The starting design was a 113-residue nanobody against the N-terminal domain-containing region of a BetR transcription regulator from Roseburia porci. Every structure and binding outcome described here was predicted computationally, not measured.

Target: MKGDEKSMPKLKIPEYEMQNRRTKAVIAEITELEAVDTKALAKILGLSASSVNRKKRHPEQFTLAEIRALVKRFKLTAEQQAKLIGVSEL

Starting design: QVQLVESGGGLVQPGRSLRLSCAASGYTFLLFLMAWYRQAPGKQRELVASIDNLGNARYADSVKGRFTISRDNGKNTVYLQMNSLKPEDTAVYYCNVLGEDYWGQGTQVTVSS

The predicted pose of the binder on its target:
Amino acid sequence: MKGDEKSMPKLKIPEYEMQNRRTKAVIAEITELEAVDTKALAKILGLSASSVNRKKRHPEQFTLAEIRALVKRFKLTAEQQAKLIGVSEL
Amino acid sequence: QVQLVESGGGLVQPGRSLRLSCAASGYTFLLFLMAWYRQAPGKQRELVASIDNLGNARYADSVKGRFTISRDNGKNTVYLQMNSLKPEDTAVYYCNVLGEDYWGQGTQVTVSS
């Protein structure tokens, strides 16, 4: 019969969660390649270390001003800025 | 859940090359940005190289021009080609998904005369 033809449904992740995971990954990439730790990032953004850690896990909680500060501090290219907001083709 | 297994480390002389592999399994749609990290004794783990799902790579300054990250999406495998190895590259190397905490055992790279 059709045992091999049955496919398991792929896990579906809501688009907003995928967007947040992409943003989380991009923030990790840009800060870690320059070895900017949580304390240094907190100073850059004007936040407590605990707030930085929370926002790294939940990047949708960064304010637009904080995102702009990241763009400026790390001199992000247009491609990096698109990745930062979670554009799916990236 | 993603599972990551590193391999390919070893003991080599300065100036030689090694190629590391990272095999991924589980929910591979989580592999948007893959990375190699390294941790030398007594030091913090540092990001060495990253690669996105389109093959665009970025590198820490200390390894630019010597290391090349690549990926084979068909095999869910990420590689790190390490050329012109220096004693300063001695570390345990880990792969991971950027922003996630899926650390495996790592693979030891030792560069020594």

Residues are numbered sequentially along each chain, not by an antibody scheme. The nanobody sat mainly against a target helix, with CDR1 residues F32 and L33 and CDR3 residue L98 covering parts of R22 through E29. Its S50 and Y37 hydrogen-bonded to target E29 and E32, respectively. CDR2 reached target E79 and K83, while CDR3 held target K24.

## Design 1: R58Y/L98Y

R58Y/L98Y was predicted to diminish binding sharply. In CDR2, R58 had lain against target E29 and L33; in CDR3, L98 had covered target A25, A28 and E29. The variant could not be placed reliably. An aromatic ring may have crowded the helix, but either mutation could have been responsible.

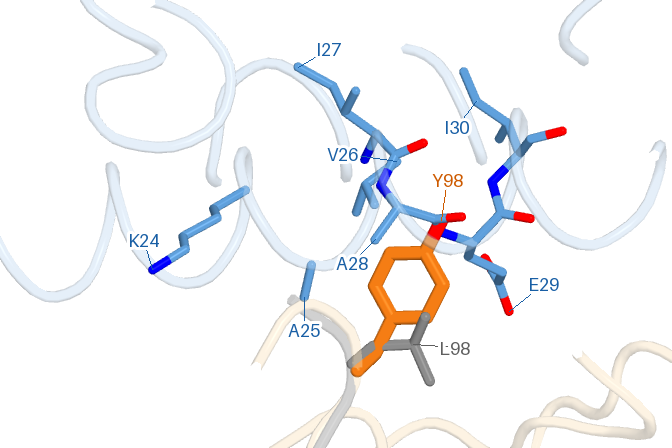
L98Y laid onto the parent's pose near target A25, A28 and E29, with the old side chain gray, the new one orange and target residues blue. In every panel, a dashed line is a polar contact in that particular model; the text follows the consensus of the predictions, so the two can differ.

## Design 2: Y27L

Y27L was superior by the score and became the parent sequence. The CDR1 tyrosine had only grazed target L11, and leucine made no lasting target contact, so the contacts did not explain the gain.

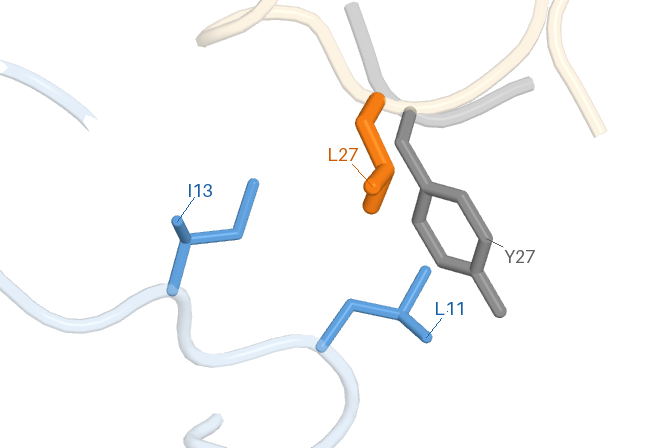
Y27L with target L11 and I13.

## Design 3: L98I

By the model, L98I was less likely to bind. Isoleucine met the same target residues, A25, A28 and E29, but binder L30 lost target R21 and binder E100 lost its salt bridge to K24. Branching nearer the backbone may have shifted how the nanobody sat.

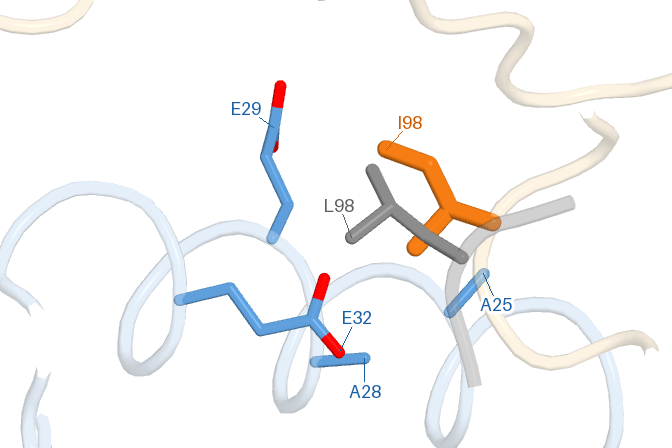
L98I with target A25, A28, E29 and E32.

## Design 4: N56K/R58Y

N56K/R58Y was far inferior by the score. In CDR2, N56 had hydrogen-bonded to target E79, and R58 had touched target E29, L33 and Q80. Although lysine might seem a natural partner for E79, no dependable complex emerged. R58Y had now appeared in two such designs, but never alone.

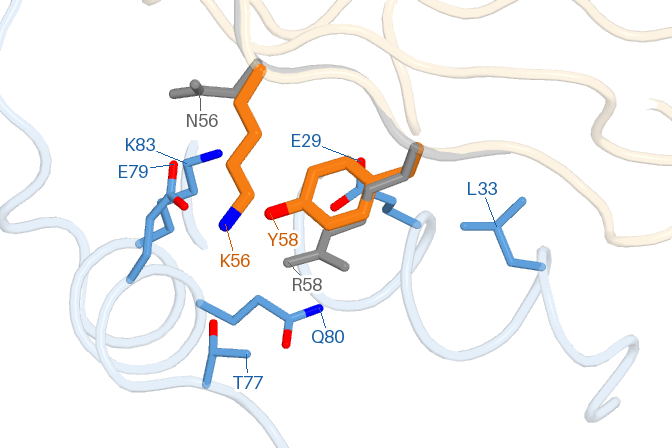
N56K/R58Y laid onto the parent's pose near target E29, L33, E79 and Q80.

## Design 5: F29E/E100Q

F29E/E100Q was predicted to boost binding and became the parent sequence. In CDR1, phenylalanine had touched target I13 and M18, whereas glutamate kept only I13. In CDR3, glutamine gave up the salt bridge to target K24. Meanwhile, binder F32 gained target M18 and R21 and left K83. That resettling may have helped, though neither mutation could be credited separately.

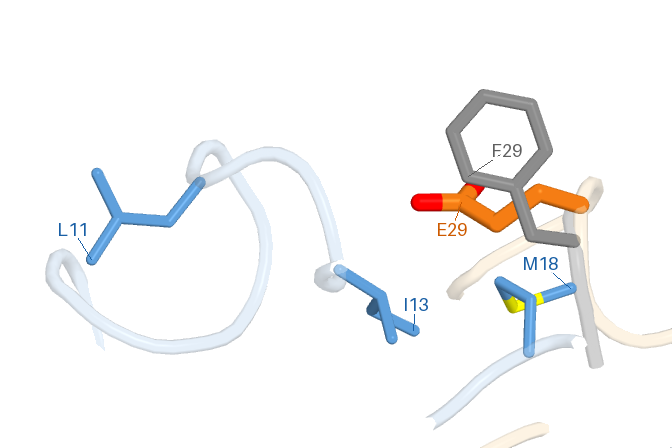
F29E with target L11, I13 and M18.

## Design 6: L30T/G99D

L30T/G99D proved inferior by the score. In CDR1, L30 had rested against target I13, M18 and R21, and the shorter threonine lost R21. In CDR3, G99 had skimmed target K24 and A28, while aspartate touched R21. Binder F32 traded target M18 and R21 for V26 and K83, suggesting looser coverage of the patch around M18.

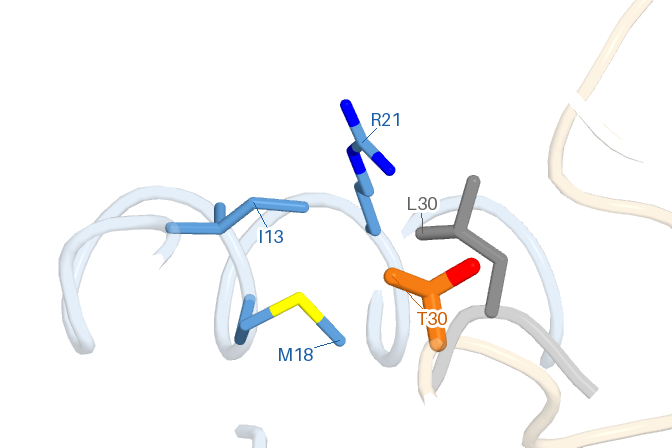
L30T with target I13, M18 and R21.

## Design 7: L30R/L33V

The model rated L30R/L33V much less likely to bind, and found no trustworthy placement. Binder L30 had covered target I13, M18 and R21, and binder L33 had covered A25, V26 and E29. Arginine could have been repelled by R21, and valine may have been too short to reach the helix.

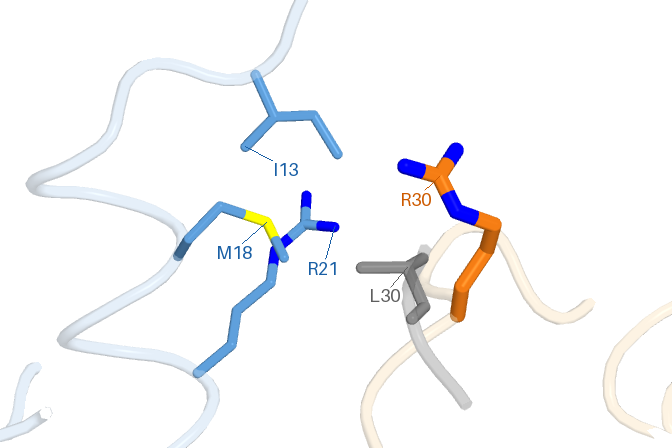
L30R with target I13, M18 and R21.

## Design 8: D52Q

D52Q alone was predicted to diminish binding greatly, leaving the complex unresolved. The CDR2 aspartate had formed a salt bridge with target K83 despite lying near the like-charged E79. Neutral glutamine removed both the attraction and the repulsion, and the attraction apparently mattered more.

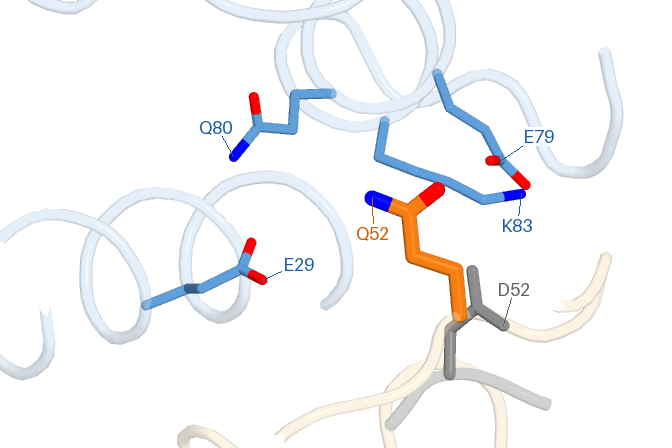
D52Q with target E29, E79, Q80 and K83.

## Design 9: N56H/R58I

With N56H/R58I, the design was less likely to bind, by the model. Histidine kept the hydrogen bond to target E79 and also leaned against it. Isoleucine kept arginine's contact with target L33 but lost Q80. These modest changes did not clearly account for the decline.

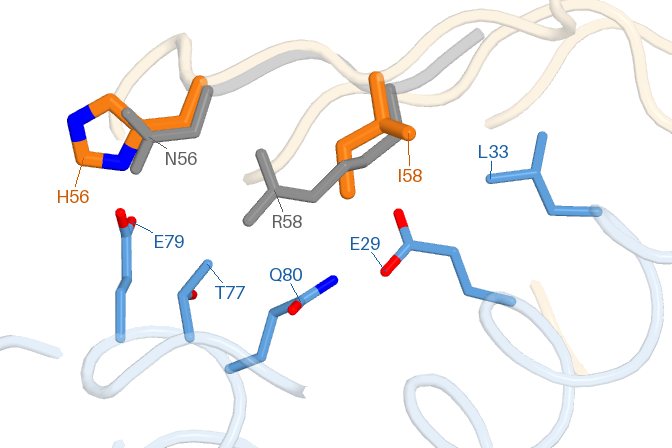
N56H/R58I with target E29, L33, E79 and Q80.

## Design 10: E29S

E29S, in the binder's CDR1, was inferior by the score. Glutamate had rested on target I13, whereas serine only brushed M18, and binder L27 picked up I13 instead. Glutamate's longer side chain or its charge may have suited this edge of the site better.

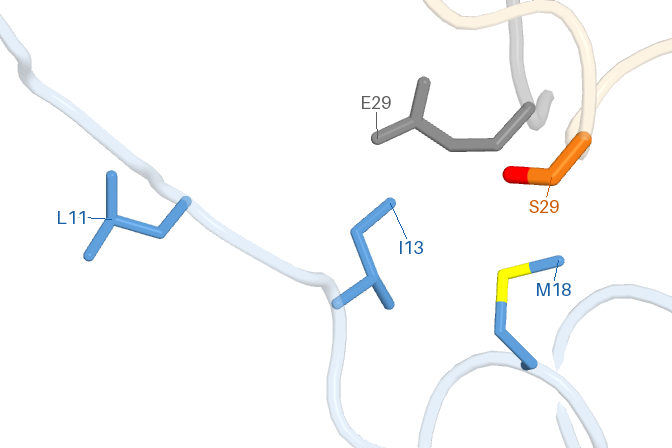
Binder E29S with target L11, I13 and M18.

## Design 11: L30I/N56D

A steep drop in binding was predicted for L30I/N56D, which had no credible binding arrangement. Isoleucine reshaped the side chain that had covered target I13, M18 and R21. Aspartate replaced the hydrogen-bond donor to target E79 with a like charge. Either change could have contributed.

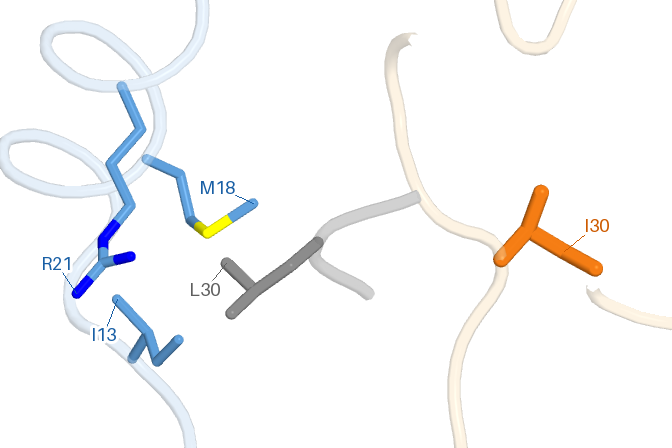
L30I laid onto the parent's pose near target I13, M18 and R21.

## Design 12: F32Y/R58L

F32Y/R58L was about level by the score, so the parent sequence stayed. Tyrosine kept phenylalanine's contacts with target M18, R21, R22 and A25 and added a hydrogen bond to the R21 backbone. Leucine at 58 kept target L33 and exchanged Q80 for E29. Both mutations may have been neutral, or their effects may have cancelled.

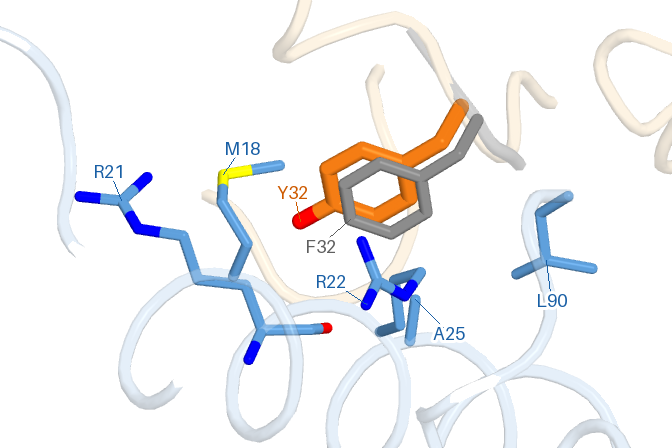
F32Y with target M18, R21, R22 and A25.

## Design 13: L54I/L98V

L54I/L98V was predicted to diminish binding. In CDR2, isoleucine made fuller contact with target E89 than leucine had. Valine at 98 still met target A25, A28 and E29, but binder L33 lost target V26 and framework L47 lost target E29. As with L98I, early branching at 98 may have disturbed contacts elsewhere.

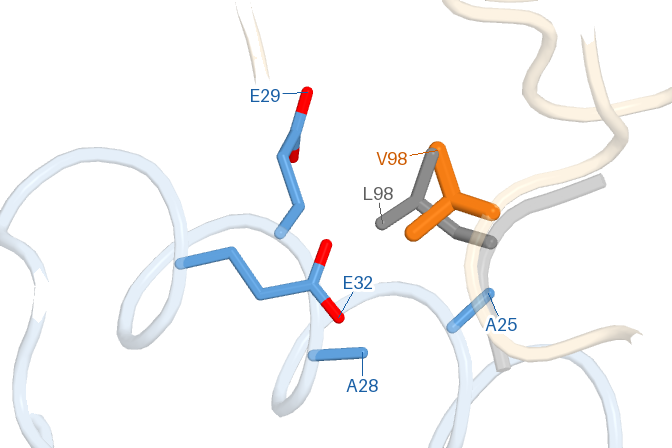
L98V with target A25, A28, E29 and E32.

## Design 14: N56D

On its own, N56D was far less likely to bind, by the model, and could not be positioned with confidence. Asparagine's amide had hydrogen-bonded to target E79; aspartate, nearly identical in shape, would face it with a repelling charge. This mutation could by itself have accounted for the result of design 11.

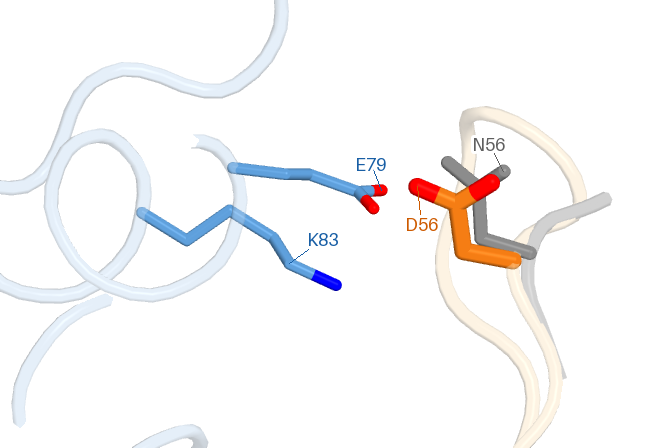
N56D laid onto the parent's pose near target E79 and K83.

## Design 15: D52Y/N53D

D52Y/N53D left predicted binding essentially unchanged and was not carried forward. Tyrosine gave up the K83 salt bridge, but hydrogen-bonded to target E29 and lay against E29, E79, Q80 and K83. Position 53, previously without a stable contact, took over both the salt bridge and the proximity to E79. Binder L27, F32 and L54 gained contacts, while binder L33 lost target V26. The contrast with D52Q suggested that the acid could move as long as K83 kept a partner.

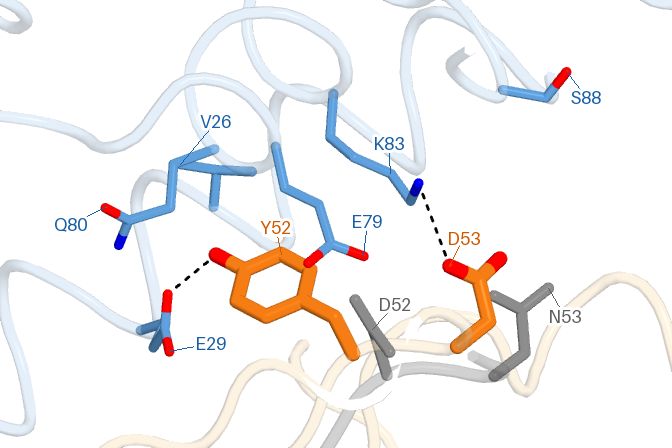
D52Y/N53D with target E29, E79, Q80 and K83.

## Design 16: L33N/Y59V

By the score, L33N/Y59V was greatly inferior, with no convincing model of the complex. Binder L33 had covered target A25, V26 and E29, whereas Y59 in CDR2 had scarcely reached target L33. A polar amide against alanine and valine seemed the likelier cause, though it was not tested alone.

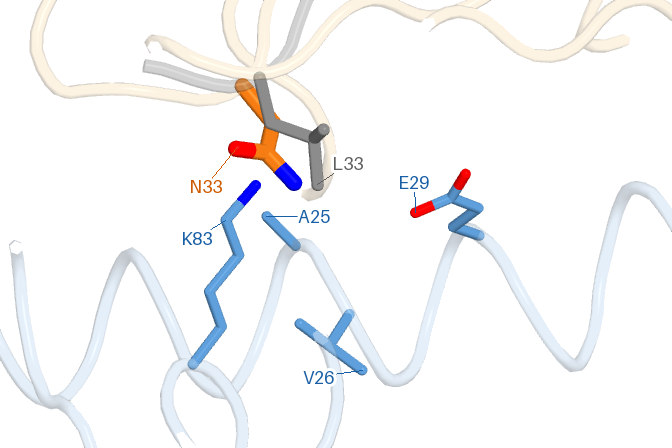
Binder L33N with target A25, V26, E29 and K83.

## Design 17: L33V/S50D

L33V/S50D was predicted to diminish binding severely, and its placement was uncertain. Valine shortened the side chain covering target A25, V26 and E29. In CDR2, S50 had touched and hydrogen-bonded to target E29, so aspartate there would probably have set two acids against each other.

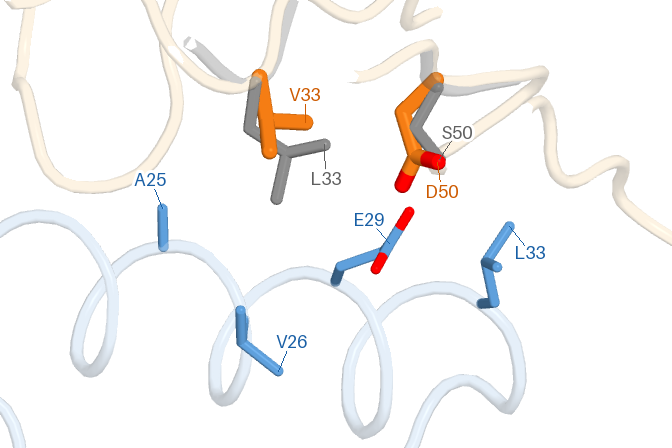
L33V/S50D laid onto the parent's pose near target A25, V26, E29 and L33.

## Design 18: F32Y/Q100E

F32Y/Q100E was more likely to bind, by the model, and became the parent sequence. Tyrosine kept the contacts with target M18, R21, R22 and A25, this time without the backbone hydrogen bond. Glutamate restored the salt bridge to target K24, where glutamine had made no lasting contact. That bridge was a plausible source of the gain, but the mutations were not separated.

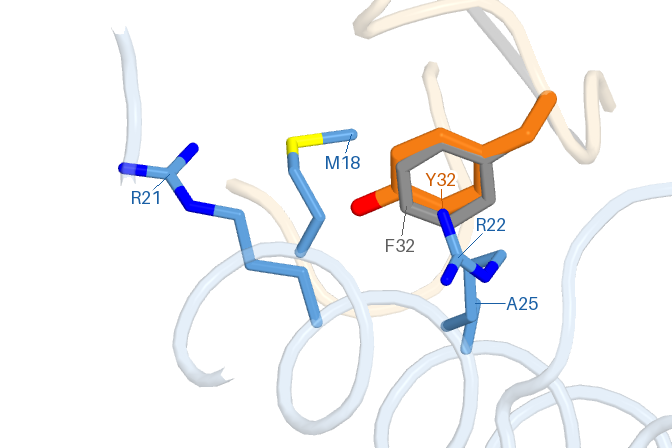
F32Y with target M18, R21, R22 and A25.

## The resulting design and the target's preferences

Design 18 was the best overall, far superior to the start by the score and with a confidently predicted interface. It carried Y27L/F29E/F32Y, with position 100 back at glutamate.

Final design: QVQLVESGGGLVQPGRSLRLSCAASGLTELLYLMAWYRQAPGKQRELVASIDNLGNARYADSVKGRFTISRDNGKNTVYLQMNSLKPEDTAVYYCNVLGEDYWGQGTQVTVSS

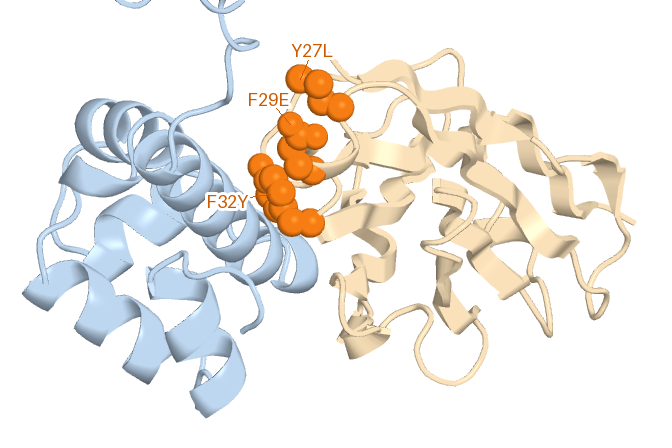
The whole final complex, with the target pale blue, the binder pale orange and side chains that differ from the start as orange spheres.

The predictions favored nonpolar cover along the target helix: binder L30 over I13, M18 and R21, an aromatic ring at 32 over M18 through A25, and leucines at 33 and 98 around A25 through E29. Every design replacing one of these three leucines fared worse, although only L98I was tested alone. At the binder's edge, leucine was preferred to tyrosine at 27 and glutamate to serine at 29.

Around this core, the favored designs matched the target's charges. Binder S50, Y37 and N56 offered neutral hydrogen-bond donors to target E29, E32 and E79, respectively. Target K83 was best served by an acid at binder 52, or at 53 alongside Y52. In the best design, E100 paired with target K24.

The predictions argued most directly against an acid at 56, leaving K83 without an acidic partner, and isoleucine at 98. On evidence from paired mutations only, they also disfavored an acid at 50, tyrosine at 58, and shorter or polar side chains in place of the core leucines.